Client: What is the target?

Consultant: An AlpA family regulatory protein from an uncultured Caudovirales phage, possibly just one domain of it. The site combines helical surface with neighbouring loops.

Client: The target sequence is: MSNSGRMSKSQIDWDMIDTYAELKGVSYWARRKWRQRNHVPHKWRIGLVWWSAGRISLKWFQDMDKQNQEEAA

The starting antibody Fv is: VH: EVQLVQSGAEVKKPGSSVKVSCKASGYISDDLVIHWVRQAPGQGLEWIGYIIVEYGLKKYAQKFQGRVTLTSDKSTSTAYMELSSLRSEDTAVYYCARGSGTIGGLGVWGQGTTVTVSS VL: DIQMTQSPSSLSASVGDRVTITCRASEHVYKYLSWYQQKPGKVPKLLIYNAKSLEEGVPSRFSGSGSGTDFTLTISSLQPEDVATYYCQHDLAGPWTFGQGTRLEIK

Co-folded model of the target and the binder:
């Protein structure tokens, strides 16, 4: 459940991910699916970490993948 | 509470290099990202670059490309900034600073390191 | 590198005045803009992040507005302790950059 009224310091900013992907030419529908599926393709992850100056972390992607695996099981 | 402690003041001659350290202490719940910012006497803030200490991933301002090197030692939570081919215009206070988790802005600053370049 | 231009470079205002400082980015930076306060002889202090979000411990008379290329820092009622230089700074794609600063004095 997201914090709909206020972004906490521990929550990822999906608007930031969307902004980066748009700048890299990812289509709107592909970006929409990333958020809907809670999954960012591996090829974008290092670039996001660099672009965001570490605000988007490799640990966050690790936690995202773990959560997705648990939900699929 | 994260604290950033920098190495002491340096007096350097033109053409030489300087290496400033920035050690993070306290509780660090996310990746440690250290930004470097300088301020010449009577002048504004100038961003130099950042390094993600854990991975050594870095980015520099275009103005400093070729003269600055950012490195880190993740075992000591320490970042380093080395500036080469020093000139009098490099005389400044050099700050390290850290962002606040996953949101923008530089919320924690080191005390600054004065680097004086004189002949 | 995206350039950040502040206006005015300096200003004088009276205690109680509403003060407005503007910042313009040379390219679209969305919401990724911060404001800092630096008093003489002190390290910079973060006031505002993500254009509009107030950092913890910052008085509520400070507010930020704008998005894209045009941003504003407002002090609703100037206090004597607000004498400082104010900087904007973007943190979008590419290297971060600071504005040149706005020096605020009490008249």
């Amino acid at each position: 459940m997201s914090n709909s009224g206020r972004m906490s310091k521990s929550q990822i900013d999906w608007d930031m991910i969307d902004t980066y992907a748009e700048l890299k030419g990812v289509s709107y529908w592909a970006r929409r699916k990333w958020r809907q599926r809670n999954h960012v393709p591996h090829k974008w992850r290092i670039g996001l970490v660099w672009w965001s100056a570490g605000r988007i972390s490799l640990k966050w992607f690790q936690d995202m993948d773990k959560q997705n695996q648990e939900e699929a099981a | 509470e994260v604290q950033l402690v920098q190495s002491g003041a340096e007096v350097k001659k033109p053409g030489s290099s300087v290496k400033v350290s920035c050690k993070a202490s306290g509780y660090i719940s996310d990746d440690l990202v250290i930004h470097w910012v300088r301020q010449a006497p009577g002048q504004g803030l100038e961003w130099i670059g950042y390094i993600i200490v854990e991975y050594g991933l870095k980015k520099y301002a275009q103005k400093f490309q070729g003269r600055v090197t950012l490195t880190s030692d993740k075992s000591t939570s320490t970042a380093y900034m080395e500036l080469s081919s020093l000139r009098s215009e490099d005389t400044a206070v050099y700050y390290c600073a850290r962002g606040s988790g996953t949101i923008g802005g530089l919320g924690v600053w080191g005390q600054g390191t004065t680097v004086t370049v004189s002949s | 590198d995206i350039q950040m231009t502040q206006s005015p470079s300096s200003l004088s205002a009276s205690v109680g005045d509403r003060v407005t400082i503007t910042c313009r980015a040379s390219e679209h930076v969305y919401k990724y803009l911060s404001w800092y306060q630096q008093k003489p002889g002190k390290v910079p202090k973060l006031l505002i992040y993500n254009a509009k979000s107030l950092e913890e411990g910052v008085p509520s008379r400070f507010s930020g507005s704008g998005s894209g290329t045009d941003f504003t820092l407002t002090i609703s009622s100037l206090q004597p302790e607000d004498v400082a230089t104010y900087y904007c700074q973007h943190d979008l794609a590419g290297p971060w950059t600071f504005g040149q600063g706005t020096r605020l004095e009490i008249k």

Where do they meet?

Consultant: Numbering sequentially along each chain, the heavy chain meets target K9, W50 and A53 through L58, while the light chain meets D13 through T19, W51 and R55. All structures and binding changes here are computed predictions, not measurements.

Client: In the first trial, does heavy-chain V33T hold the target as well as before?

Consultant: Yes, and even better, as predicted. In CDR-H1, valine rests against target A53 and G54. Threonine gives up G54 but keeps A53 and hydrogen-bonds to its backbone, while heavy-chain I52 also settles against A53. A similarly sized side chain with a hydroxyl seems to suit this exposed backbone. This becomes the parent, the design that new mutations build on.

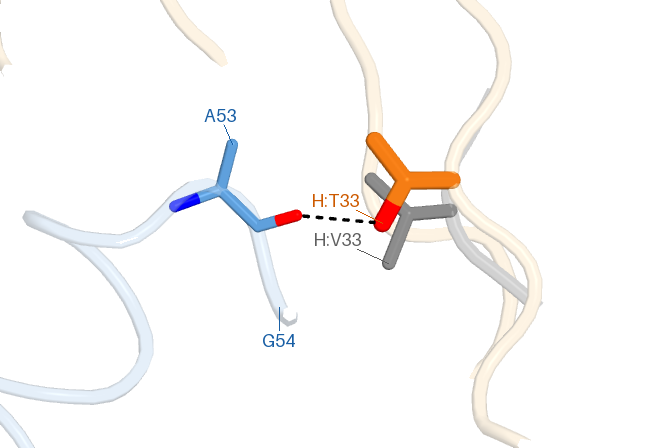
Heavy-chain V33T beside target A53 and G54, with the old side chain gray, the new one orange and target residues blue. The close-ups each come from a single predicted structure, whose polar contacts are dashed; a bond that most other predictions lack is treated as absent in the text.

Client: Would you expect light-chain Y30L to loosen the hold?

Consultant: No, the predicted hold is about unchanged. Leucine in CDR-L1 lies against target T19 as tyrosine does, so the ring appears dispensable. Small packing gains elsewhere accompany the loss of light-chain K31's salt bridge to target D15. The parent stays.

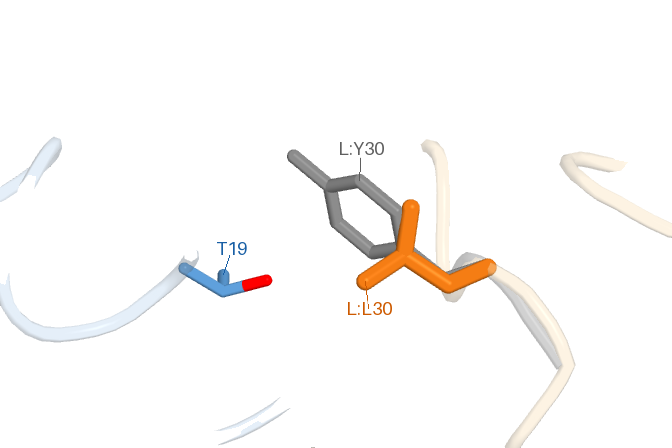
Light-chain Y30L beside target T19, with the old binder laid onto the new pose.

Client: Would swapping the parent for heavy-chain D30L improve our hit?

Consultant: No, it's a lateral change in the prediction. The pose shifts and heavy-chain D31 meets target S57, but neither residue at this CDR-H1 position makes steady contact.

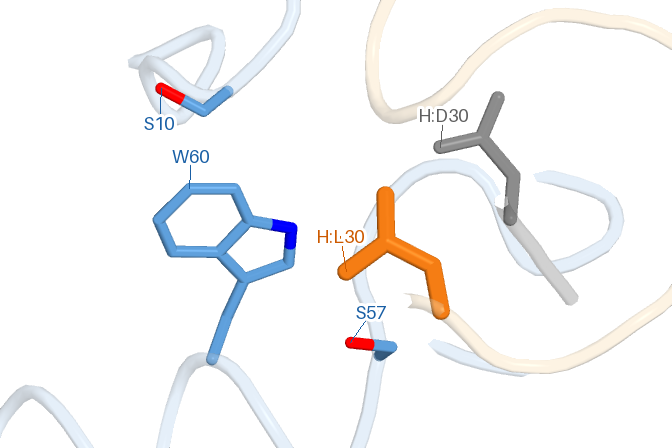
Heavy-chain D30L with target S10, S57 and W60.

Client: Predict the effect of heavy-chain G104P + light-chain Y30R on complex formation.

Consultant: It is predicted to be essentially unaffected. Proline in CDR-H3, like glycine, only grazes target R55. Arginine keeps the T19 packing and adds a hydrogen bond there, plus a salt bridge to target E22. The contacts don't explain why these additions bring no gain, and neither mutation is kept.

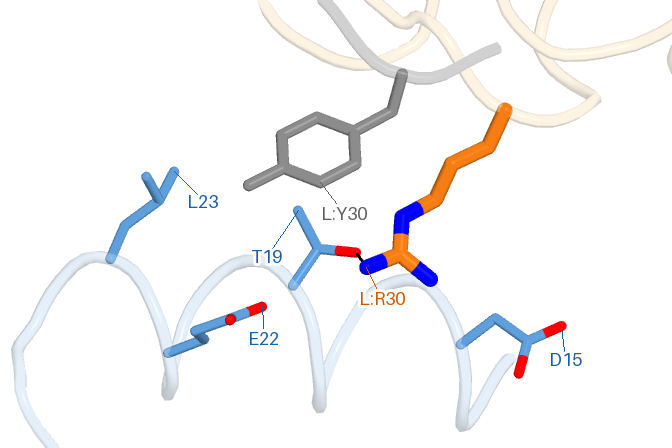
Light-chain Y30R with target D15, T19, E22 and L23.

Client: I'm deciding whether to order heavy-chain I103V + light-chain Y32I. Does it bind better or worse?

Consultant: Far worse; predicted binding drops sharply, and no reliable pose emerges. In the parent, heavy-chain I103 only brushes target R55, whereas light-chain Y32 packs against M16 and hydrogen-bonds to its backbone. Isoleucine lacks that hydroxyl, making Y32I the likelier cause, though this trial cannot separate the two.

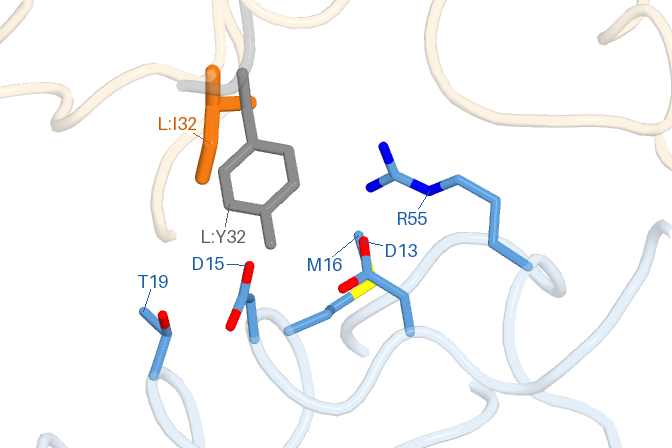
Light-chain Y32I laid onto the earlier pose, with target D13, D15, M16, T19 and R55.

Client: How do heavy-chain G101A + light-chain D91A affect the thermodynamic favourability of binding?

Consultant: It is predicted to go down. Heavy-chain A101 packs against target R55, which glycine hardly reaches. Light-chain A91, in CDR-L3, keeps the backbone hydrogen bond to R55 but loses the salt bridge. Leaving that arginine without its acidic partner plausibly costs more than a methyl group adds. The parent stays.

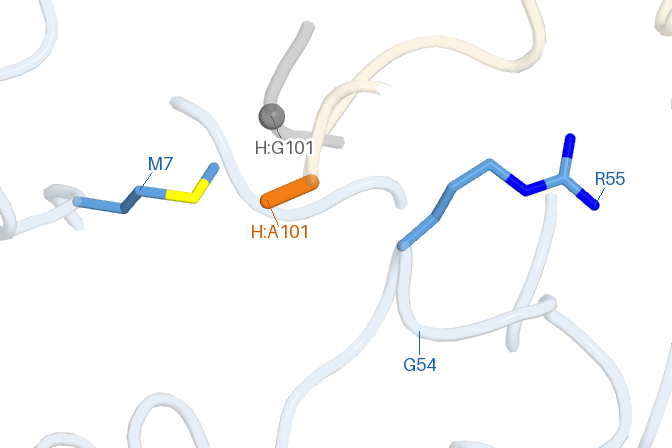
Heavy-chain G101A with target M7, G54 and R55.

Client: Does heavy-chain D30L + light-chain Y30H hold on as well as the parent?

Consultant: Yes, about as well in the prediction. Leucine now reaches target K59, where aspartate has no steady partner, and histidine takes over tyrosine's packing against T19. Both positions seem peripheral, and neither mutation carries forward.

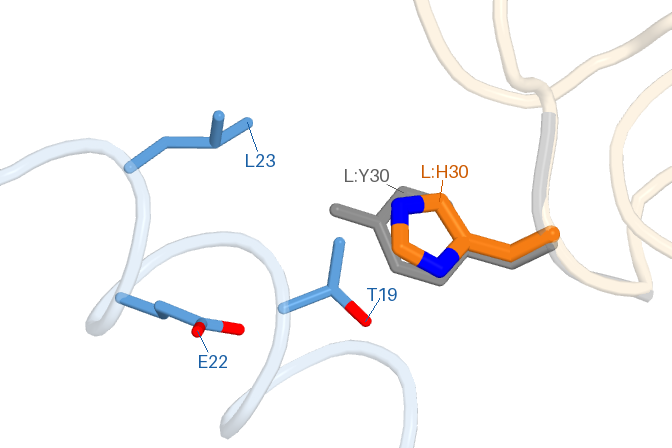
Light-chain Y30H with target T19, E22 and L23.

Client: Would light-chain Y30I loosen the hold?

Consultant: No, the modelled hold is much the same. Isoleucine makes only glancing contact with target T19, suggesting that tyrosine's packing there contributes little.

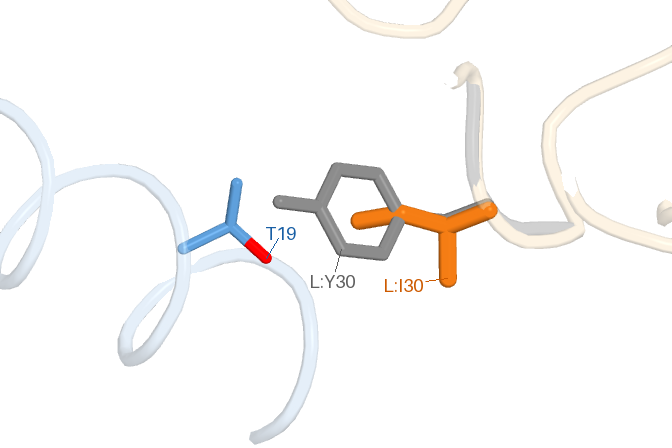
Light-chain Y30I beside target T19, with the old binder laid onto the new pose.

Client: Would heavy-chain G104A improve our hit?

Consultant: No, it's predicted to be a sideways move. Alanine stays at the fringe of target R55, like glycine. Light-chain W96 gains packing against A53 and R55 without evident benefit.

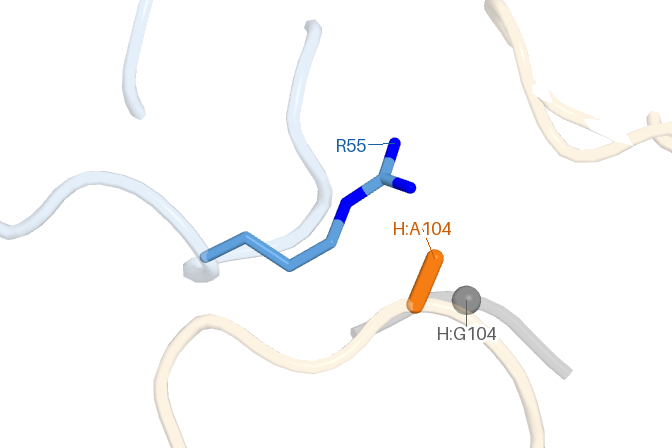
Heavy-chain G104A beside target R55.

Client: What does heavy-chain G101Q do to complex formation?

Consultant: It is predicted to make little difference. Glycine skims target R55, whereas glutamine reaches K9, and heavy-chain I103 picks up M7. The parent stays, but tolerance of a larger residue here points toward light-chain D91A as the cause of the earlier setback.

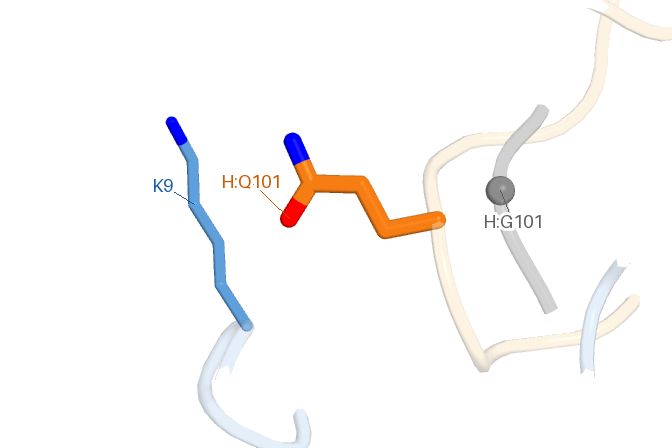
Heavy-chain G101Q beside target K9.

Client: Suppose I order heavy-chain K58T + S100L. Better or worse than the parent?

Consultant: Better; predicted binding improves. Position 58, in CDR-H2, keeps its hydrogen bond to target W50, which uses the binder's backbone. In CDR-H3, serine has no steady contact, but leucine packs against target K9. Nearby, heavy-chain T102 gains hydrogen bonds to K9's backbone and packing against Q11. Leucine may steady this loop against the lysine's hydrocarbon stem, but neither mutation is tested alone. Both enter the new parent.

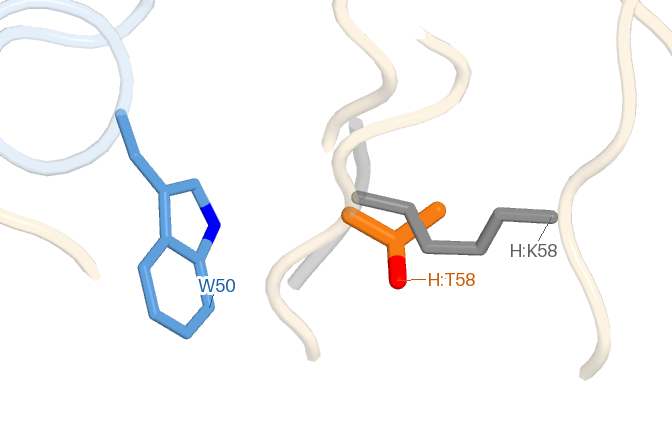
Heavy-chain K58T beside target W50.

Client: How does heavy-chain I103V alone affect the favourability of binding?

Consultant: It is essentially unaffected in the prediction, so the parent stays. Valine packs against target K9 as isoleucine does, although heavy-chain K59 loses touch with W50. The parent has changed since the earlier pairing, but this strengthens the case against light-chain Y32I.

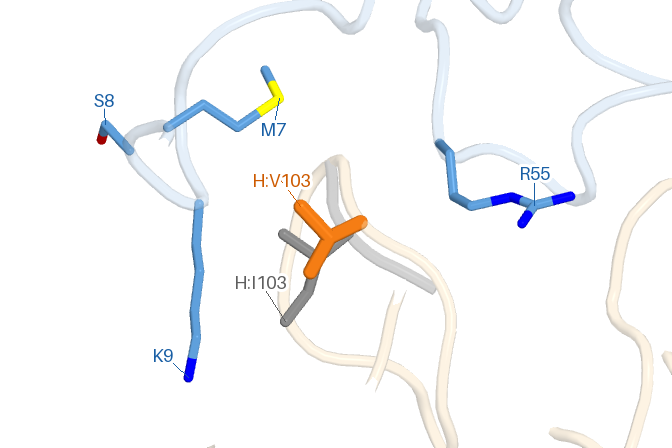
Heavy-chain I103V with target M7, S8, K9 and R55.

Client: Does light-chain L92Y hold on as well as the parent?

Consultant: No, it is predicted to hold less well. Tyrosine still lies against target W51, but this CDR-L3 position loses its backbone hydrogen bond to R55, and heavy-chain L100 loses K9. The bulkier ring may nudge the loop out of place. Leucine stays.

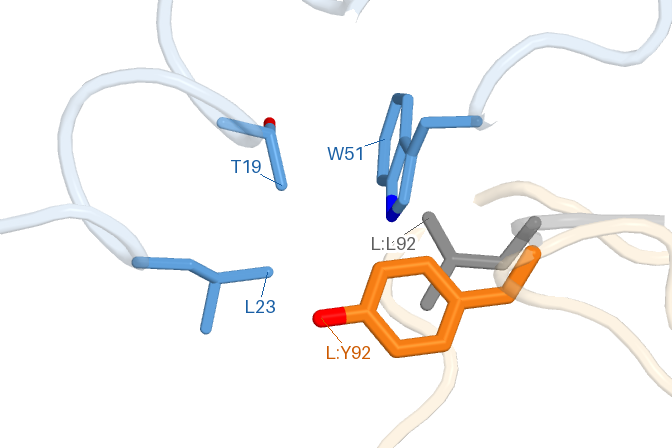
Light-chain L92Y with target T19, L23 and W51.

Client: Would you expect light-chain G94A to loosen the hold?

Consultant: No, it tightens the predicted hold and joins the parent. Glycine grazes target W51, and alanine has no steady contact. Light-chain W96 gains packing against A53 and R55, while heavy-chain T102 loses I12, and both heavy-chain I103 and light-chain E55 lose K9. Alanine may stiffen CDR-L3, but the contacts alone don't explain the gain.

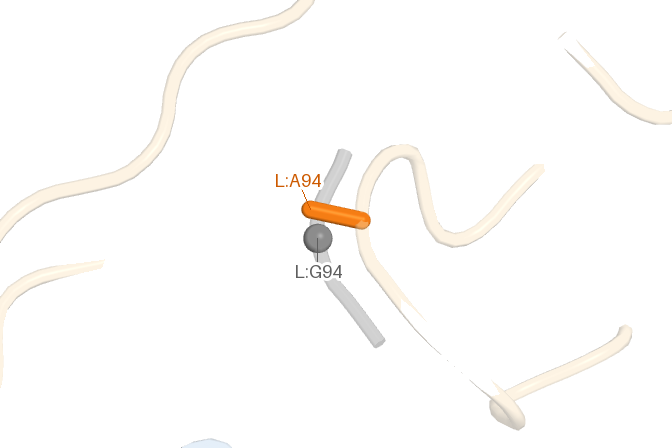
Light-chain G94A, with no target residue close enough to be drawn.

Client: Would switching to heavy-chain D30E improve our hit?

Consultant: No, the prediction is about level, so aspartate stays. It hardly touches target K9, while the longer glutamate rests against K59 without forming a salt bridge.

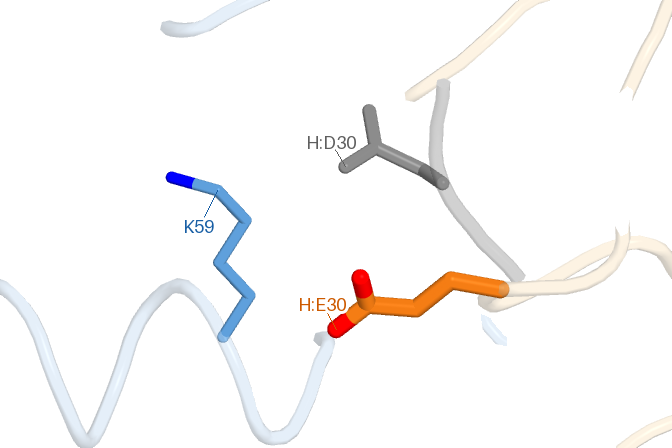
Heavy-chain D30E beside target K59, with the old binder laid onto the new pose.

Client: Predict the effect of heavy-chain T58Y + light-chain Y32M on complex formation.

Consultant: It is predicted to be strongly disfavoured. Heavy-chain Y58 retains the backbone bond to target W50. Light-chain M32 still packs against M16 but cannot make tyrosine's hydrogen bonds to D13 and the M16 backbone. The pose shifts, and light-chain K31 loses its salt bridges to D13 and D15. Losing the hydroxyl is the likely cause, though T58Y may contribute. The parent stays.

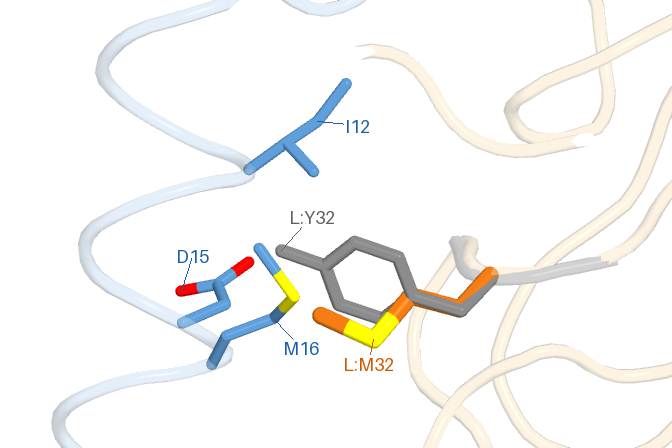
Light-chain Y32M with target I12, D15 and M16, with the old binder laid onto the new pose.

Client: Which design comes out best?

Consultant: The one carrying heavy-chain V33T + K58T + S100L and light-chain G94A. Its predicted binding is far better than the start's, with moderate confidence in the interface.

Its sequence is: VH: EVQLVQSGAEVKKPGSSVKVSCKASGYISDDLTIHWVRQAPGQGLEWIGYIIVEYGLTKYAQKFQGRVTLTSDKSTSTAYMELSSLRSEDTAVYYCARGLGTIGGLGVWGQGTTVTVSS VL: DIQMTQSPSSLSASVGDRVTITCRASEHVYKYLSWYQQKPGKVPKLLIYNAKSLEEGVPSRFSGSGSGTDFTLTISSLQPEDVATYYCQHDLAAPWTFGQGTRLEIK

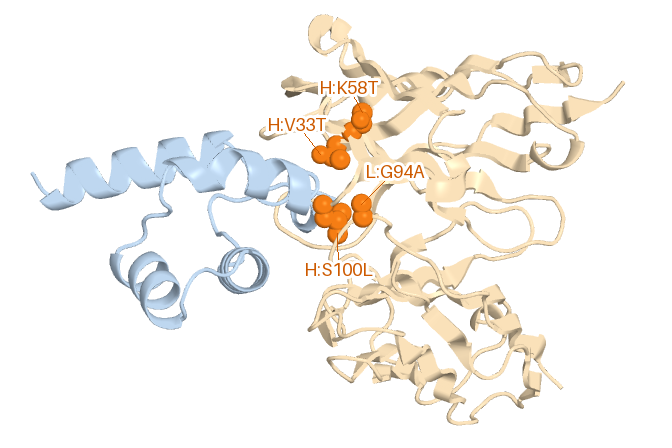
The final complex, with the target pale blue, the binder pale orange and side chains that differ from the start as orange spheres.

Client: So what does this target want from a binder?

Consultant: The predictions favour tyrosine at light-chain 32, bonding to target D13 and M16, beside a lysine at 31 that pairs with D13 and D15. Around target R55 and W51, they favour aspartate at light-chain 91, leucine at 92 and alanine at 94, with W96 packing against R55 and A53.

On the heavy chain, they favour a small hydroxyl-bearing residue at 33 for the target's A53 backbone, with Y50, I52, Y55 and L57 covering V49, W50, A53 and L58. T58 and L100 are favoured as a pair, although L100 has no steady contact in the final model.

Avoid an aromatic ring at light-chain 92 and, on the evidence of paired mutations, removing the tyrosine at 32 or the charge at 91. Extra contacts from position 30 of either chain bring no predicted gain.